Designing a minibinder for a bacterial cysteine-rich CPCC domain-containing protein

This site on the cysteine-rich CPCC domain-containing protein poses a problem of mixed chemistry. Acidic side chains lie among tyrosines, a small hydrophobic patch and glycine-containing loops. A binder has to cover the nonpolar surfaces while leaving the charged groups and exposed backbone with either water or a polar partner. All structures here are models, and every gain, loss or lack of change is computed rather than measured.

Target sequence: MTQSELYDCPCCGQRTLEERGHYEICATCNWEDDPLQEEKPDYEGGANRVSLNTARRNFQLHGTSDPEQDGSGQSRPR

Starting binder, 84 residues: MKEEIMIKALEAVRDEFEELSEELQEKFIEFIILMHDDENKPEGIEIMYEIMHSDKYSKEDTELFRDVLREYFREFKKIEKKLQ

Predicted complex (target, then binder):
């Protein structure tokens, strides 16, 4: 993976995303980059249960975007 | 090159994509085209906002739409990395 094209995760600020708004999951805080939730930071119930603003607070307090998940992150069908 | 990857990613999610209504299938295609270009992302986001706040789609339909999009972008990235 090249470093020249990485974007900041909108939740934790780490450079973990290869593309913005493509539902990539940040390896640091487990935020899934839903373009609607990024544009509307109070929007709940997108790809992430919590809003971006809530996820930011969760990261500051707990080191992850949604501590109520079982710690495995979101499952994928495969 | 990008178009070829998009076609392959769509093929990978074909079964789920075909569960969408014809209207949502059209909006899905419009959305992914816009979101693959940084200049057009604001227009794509507006389409998503309209879908998620429209009274004409059930919550089940809008959740399926988002889930298929999430799988599409995952497949796109996977295929893109295999070709590089």

The starting binder faces the target with helices 2, 3 and 4. Each design is made from, and compared with, the best design so far. Substitutions are always in the binder.

1. What happens with K77R, in helix 4? The design is predicted to bind better than the start. Lysine already forms salt bridges with the target's E18 and E24, and arginine keeps them while also lying against E24. Its broad, flat charged group probably spans the two acids more easily. Elsewhere, binder F31 and L69 come to rest on target Y23, while M35 loses touch with target G21 and M52 with target L36. K77R is carried forward.

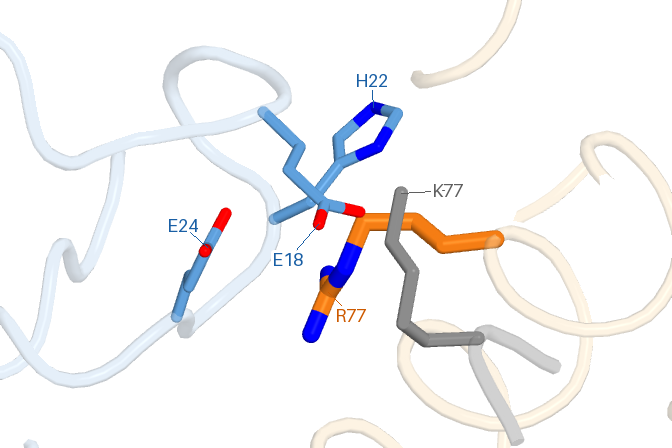
K77R beside target E18, H22 and E24, with the old side chain gray, the new one orange and target residues blue. The close-ups each come from a single predicted structure, whose polar contacts are dashed; the text counts only contacts that most of the models share.

2. How does Y49L+M52D fare in helix 3? Predicted binding improves again. Leucine keeps the tyrosine's contacts with target L36 and K40 and adds Y43. Where methionine only grazed the target, aspartate sits against Y43 and hydrogen-bonds to it. Binder K59 gains a hydrogen bond to the backbone of target G45, and R66 trades one to the G46 backbone for a salt bridge with target D34. A compact hydrophobe beside a short polar group seems to suit Y43, which offers both a ring and a hydroxyl, but neither substitution can take the credit alone. Both join K77R in the best design so far.

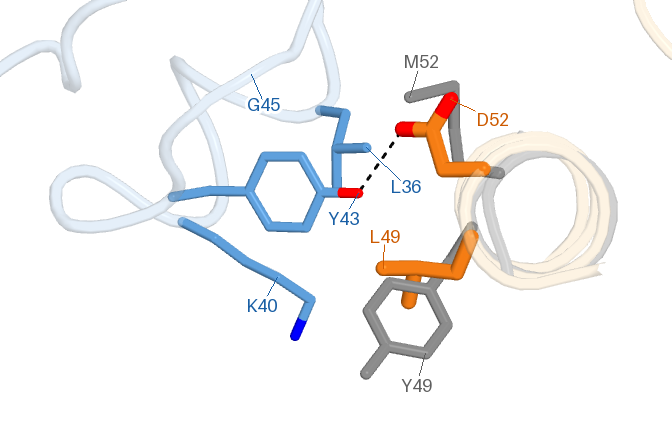
Y49L+M52D with target L36, K40, Y43 and G45.

3. What does R70Q do in helix 4? This design is predicted to bind worse. Arginine lies along target Y23, I25 and R78 and forms a salt bridge with E32. Glutamine keeps Y23 and I25, but loses R78 and offers E32 only a neutral hydrogen bond. The charge pair apparently outweighs any repulsion between R70 and the nearby target R76, so arginine stays.

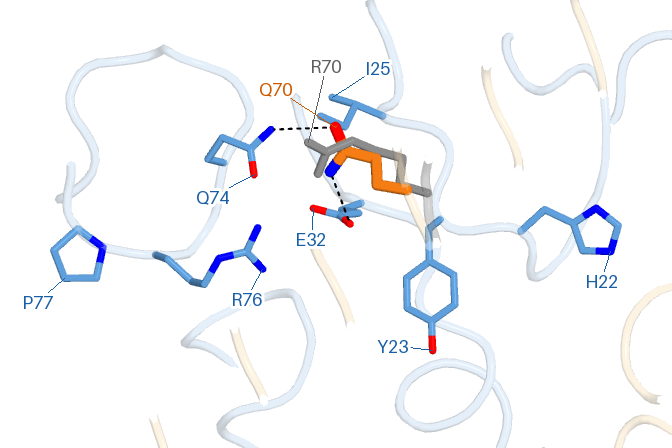
R70Q among target H22, Y23, I25, E32, Q74, R76 and P77.

4. And L49E+L64Q, in helices 3 and 4? The pair is expected to bind worse. Glutamate still touches target L36 and Y43 and forms a salt bridge with K40, while position 64 makes no lasting target contact with either side chain. Binder R66 returns from target D34 to the G46 backbone, and K59 lets go of G45. A charge beside L36 may cost more in lost hydration than the bridge repays, although L64Q could also act through the binder's fold. Neither is kept.

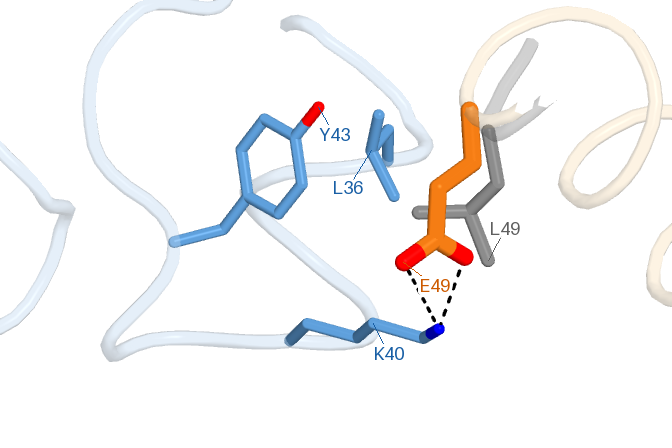
L49E with target L36, K40 and Y43.

5. Where does M35W+E63R, in helices 2 and 4, lead? The model has it binding far worse. Like methionine, tryptophan rests on target P35, and it adds a hydrogen bond to the G21 backbone. Position 63 stays clear of the target before and after. Binder H53 gains a hydrogen bond to target Y43, but the links from K59 to target G45 and from R66 to target D34 disappear. This design cannot separate the effect of added bulk from that of reversed charge, and both are dropped.

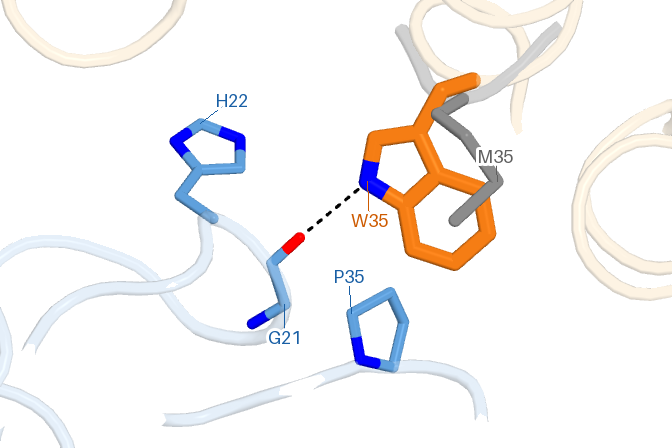
M35W near target G21, H22 and P35.

6. What follows from F73M, in helix 4? Predicted binding is far worse. Phenylalanine lies against both H22 and Y23 of the target, whereas methionine touches only H22, and binder K59 also loses its bond to target G45. A flexible chain, though hydrophobic, seems a poor replacement for a flat ring beside these aromatic residues. F73 remains.

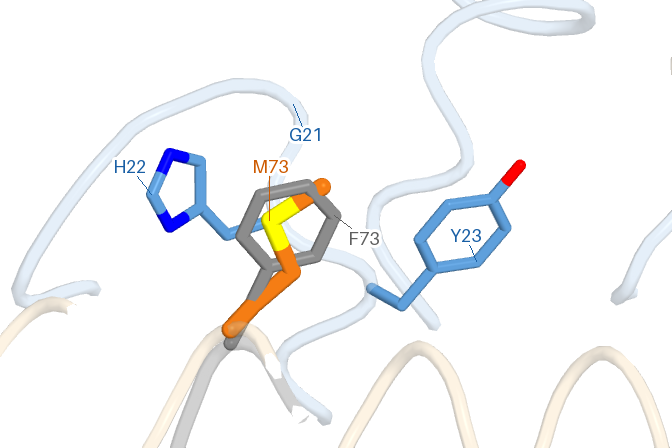
F73M beside target G21, H22 and Y23.

7. What about M35W on its own? It too is predicted to bind far worse, so the loss does not need E63R. Tryptophan again hydrogen-bonds to the target's G21 backbone and now touches G21 and E39 as well as P35. Yet binder F31 leaves target Y23, H53 leaves Y43 and K59 leaves G45. The large ring probably makes room for itself at the expense of the wider fit, and methionine is retained.

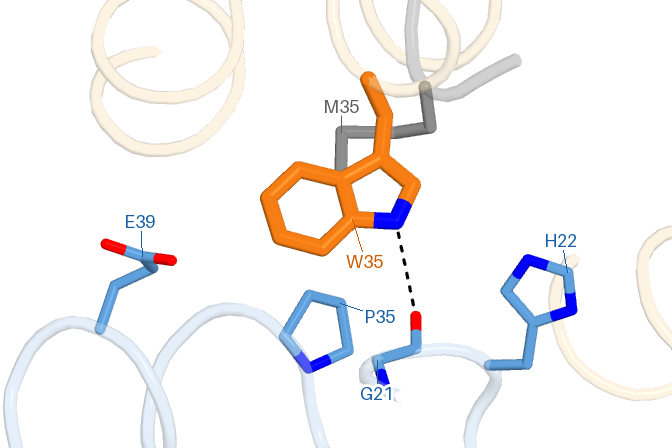
M35W with target G21, H22, P35 and E39.

8. How does F31T+K81R, in helices 2 and 4, compare? The computed outcome is far worse binding. Threonine gives up the phenylalanine's contact with target Y23, while arginine keeps the lysine's salt bridge to target E18 and adds E24. The interface also rearranges: binder M48, R70 and R77 find new contacts, but I45 slips off target L36, and L49 and H53 off Y43. Lost cover over the tyrosines is a plausible cause, though neither substitution is tested alone. Both are set aside.

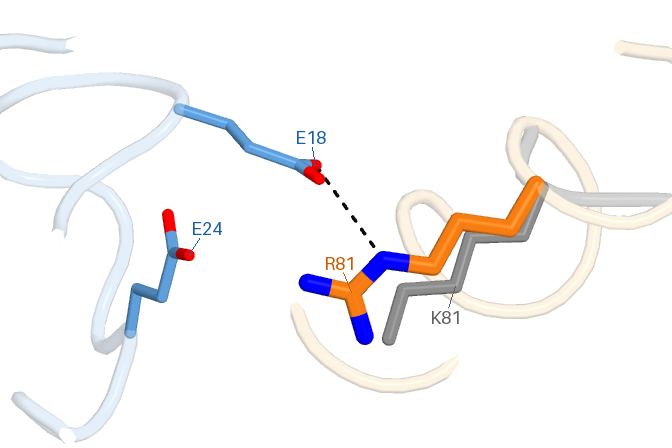
K81R with target E18 and E24, the old binder laid onto the new pose.

9. What is the effect of F73W? The design is expected to bind far worse. As with methionine, the contact with target H22 survives and the one with Y23 goes. Binder H53 gains a hydrogen bond to target Y43, and K59 loses its own to G45. Being aromatic is evidently not enough, and the size and shape of phenylalanine seem to matter. F73 stays.

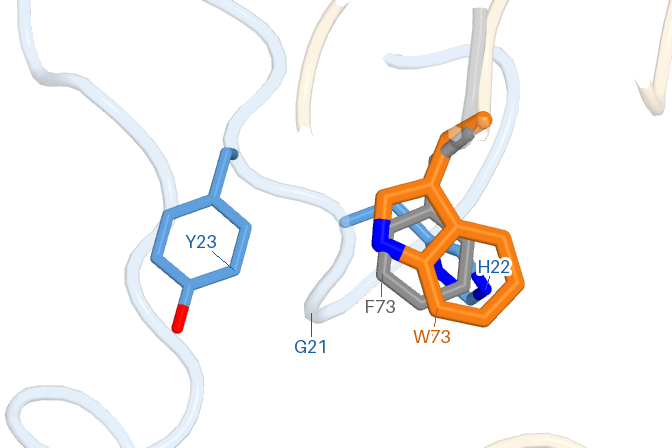
F73W beside target G21, H22 and Y23.

10. What comes of combining M35W+L49E? Binding is again predicted to be far worse. Tryptophan bonds to the target's G21 backbone, glutamate pairs with target K40, and binder D52 and H53 gain hydrogen bonds to the target's G46 backbone and Y43, respectively. The K59 and R66 links to target G45 and D34 are lost. Since M35W alone gives a large predicted loss, this shows only that L49E does not rescue it. Neither goes forward.

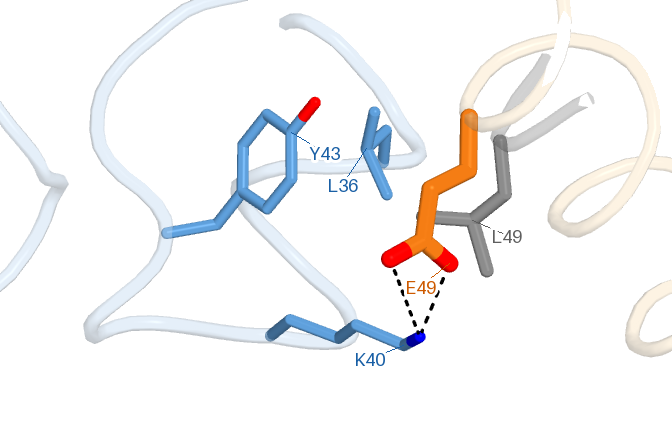
L49E in the M35W+L49E design, with target L36, K40 and Y43.

11. How much does D52E, in helix 3, matter? The model has it binding far worse, though it adds just a methylene group. Glutamate keeps the aspartate's interactions with target Y43 and reaches the G46 backbone, but it also brings its negative charge close to target D34. Binder R66 loses its salt bridge with D34, and K59 its bond to G45. Repulsion from the longer acid probably outweighs the new hydrogen bonds, so aspartate is kept.

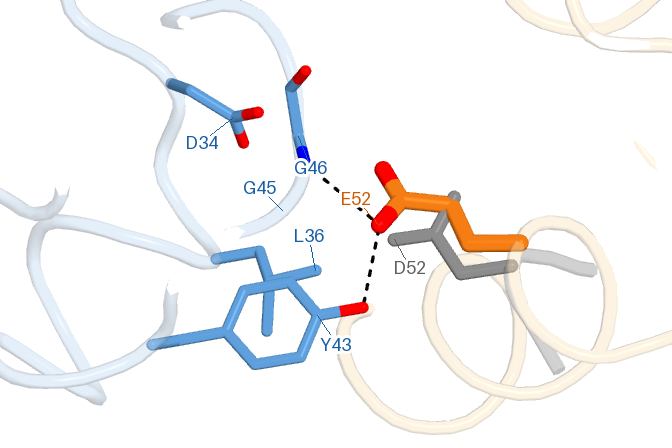
D52E among target D34, L36, Y43, G45 and G46.

12. What does M48W bring to helix 3? The prediction is far worse binding. Methionine only brushes target Y23 and L36, whereas tryptophan hydrogen-bonds to Y23. Meanwhile binder H53, K59 and R66 lose their links to target Y43, G45 and D34, respectively. A lightly engaged position need not have spare room, and the ring may displace its neighbors. M48 stays.

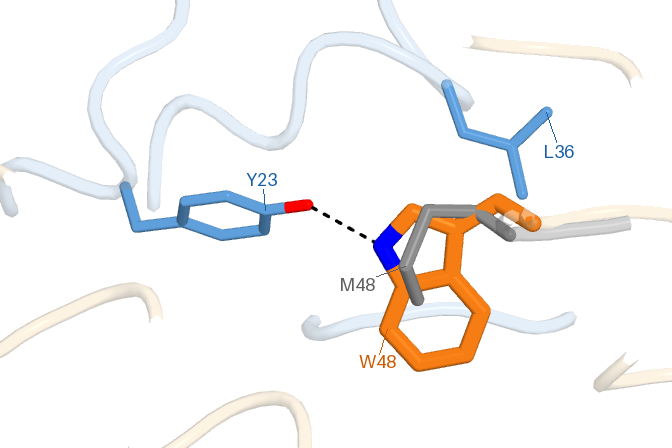
M48W with target Y23 and L36.

13. And M48R at the same position? This is also predicted to bind far worse. Arginine hydrogen-bonds to target Y23, lies against L36 and forms a salt bridge with D34, and binder H53 bonds to target Y43. However, binder R66 loses D34, F31 loses Y23 and K59 loses G45. Both replacements at 48 suggest that a larger side chain with a polar group disturbs existing partnerships here. Methionine is retained.

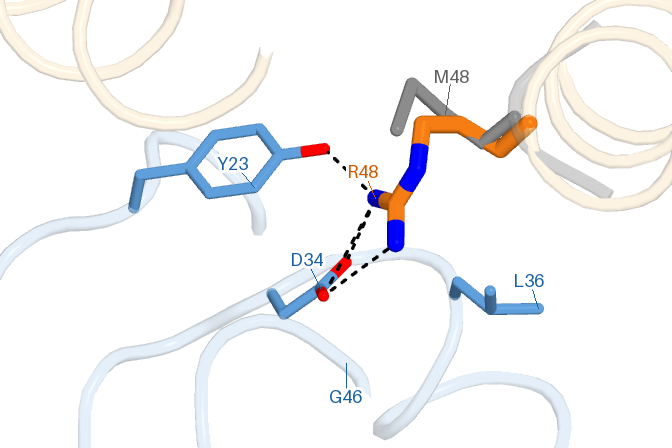
M48R with target Y23, D34, L36 and G46.

14. What happens with R66H, in helix 4? Computed binding is far worse. Histidine keeps the arginine's contacts with target Y23, G46 and A47 but makes no salt bridge with D34. Binder K59 again loses target G45, while H53 bonds to Y43. Shorter and mostly uncharged, histidine probably covers this surface without satisfying the acid beside it. R66 remains.

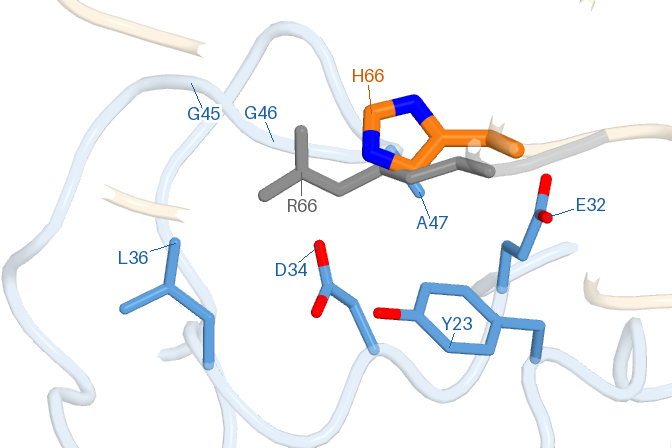
R66H among target Y23, E32, D34, L36, G45, G46 and A47.

15. How does K81H fare, near the end of helix 4? It is predicted to bind about as well as the best design so far. The lysine's salt bridge with target E18 gives way to a hydrogen bond and close contact, and binder R77 loses its own bridge to E18. Charge pairing with this loop residue may be worth little more than the contacts that replace it. With no predicted gain, lysine is kept.

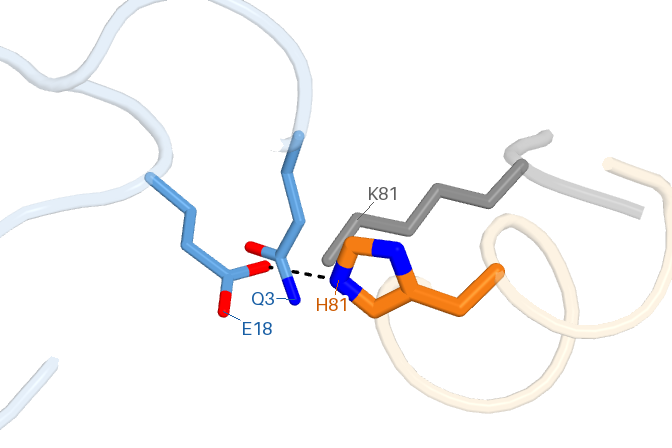
K81H with target Q3 and E18.

16. What does F73V do? It is predicted to bind far worse, and the model cannot place the binder with confidence, so its contacts cannot be read. A short, branched valine would be unlikely to span target H22 and Y23 as phenylalanine does, but that is an inference from its size. The substitution is not kept.

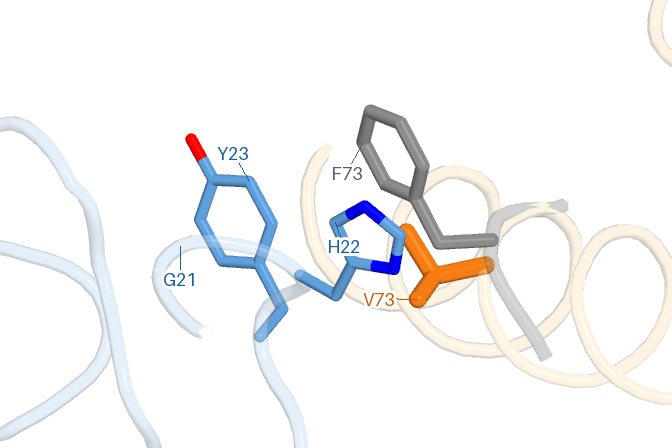
F73V near target G21, H22 and Y23, the variant laid onto the earlier design's pose.

The best design overall is design 2, carrying Y49L+M52D+K77R. It is predicted to bind far better than the start, and its interface is modelled with confidence.

Final sequence: MKEEIMIKALEAVRDEFEELSEELQEKFIEFIILMHDDENKPEGIEIMLEIDHSDKYSKEDTELFRDVLREYFREFRKIEKKLQ

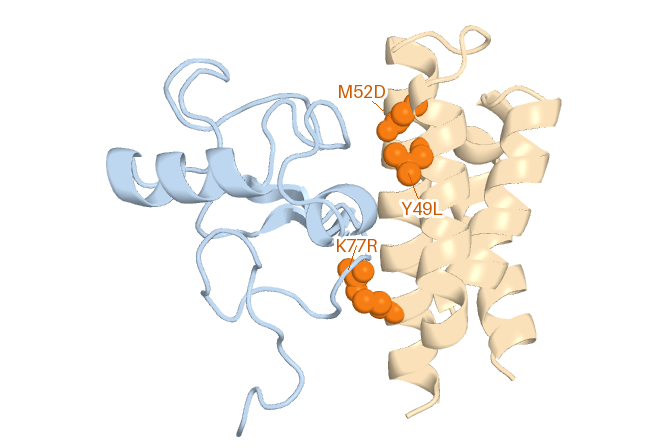
The whole final complex, with the target pale blue, the binder pale orange and the side chains that differ from the start as orange spheres.

The predictions favor a binder that covers target Y23 with F31, L69, F73 and the long side chains of R66 and R70. Position 73 needs phenylalanine among the residues tried, reaching both H22 and Y23. Arginines at 66, 70 and 77 supply partners for target D34, E32 and the E18/E24 pair, respectively, while position 81 accepts lysine or histidine.

Along the target's P35, L36 and Y43, the predictions favor moderately sized hydrophobes at binder positions 35, 45 and 49, with a short acid at 52 to hydrogen-bond to Y43. They argue against tryptophan at 35, 48 or 73, arginine at 48, and a longer acid at 52 that approaches target D34. Many designs with weaker predicted binding gain a hydrogen bond or salt bridge while losing the binder's K59 link to target G45 or its R66 link to D34, so judge each new contact by what the rest of the interface gives up for it.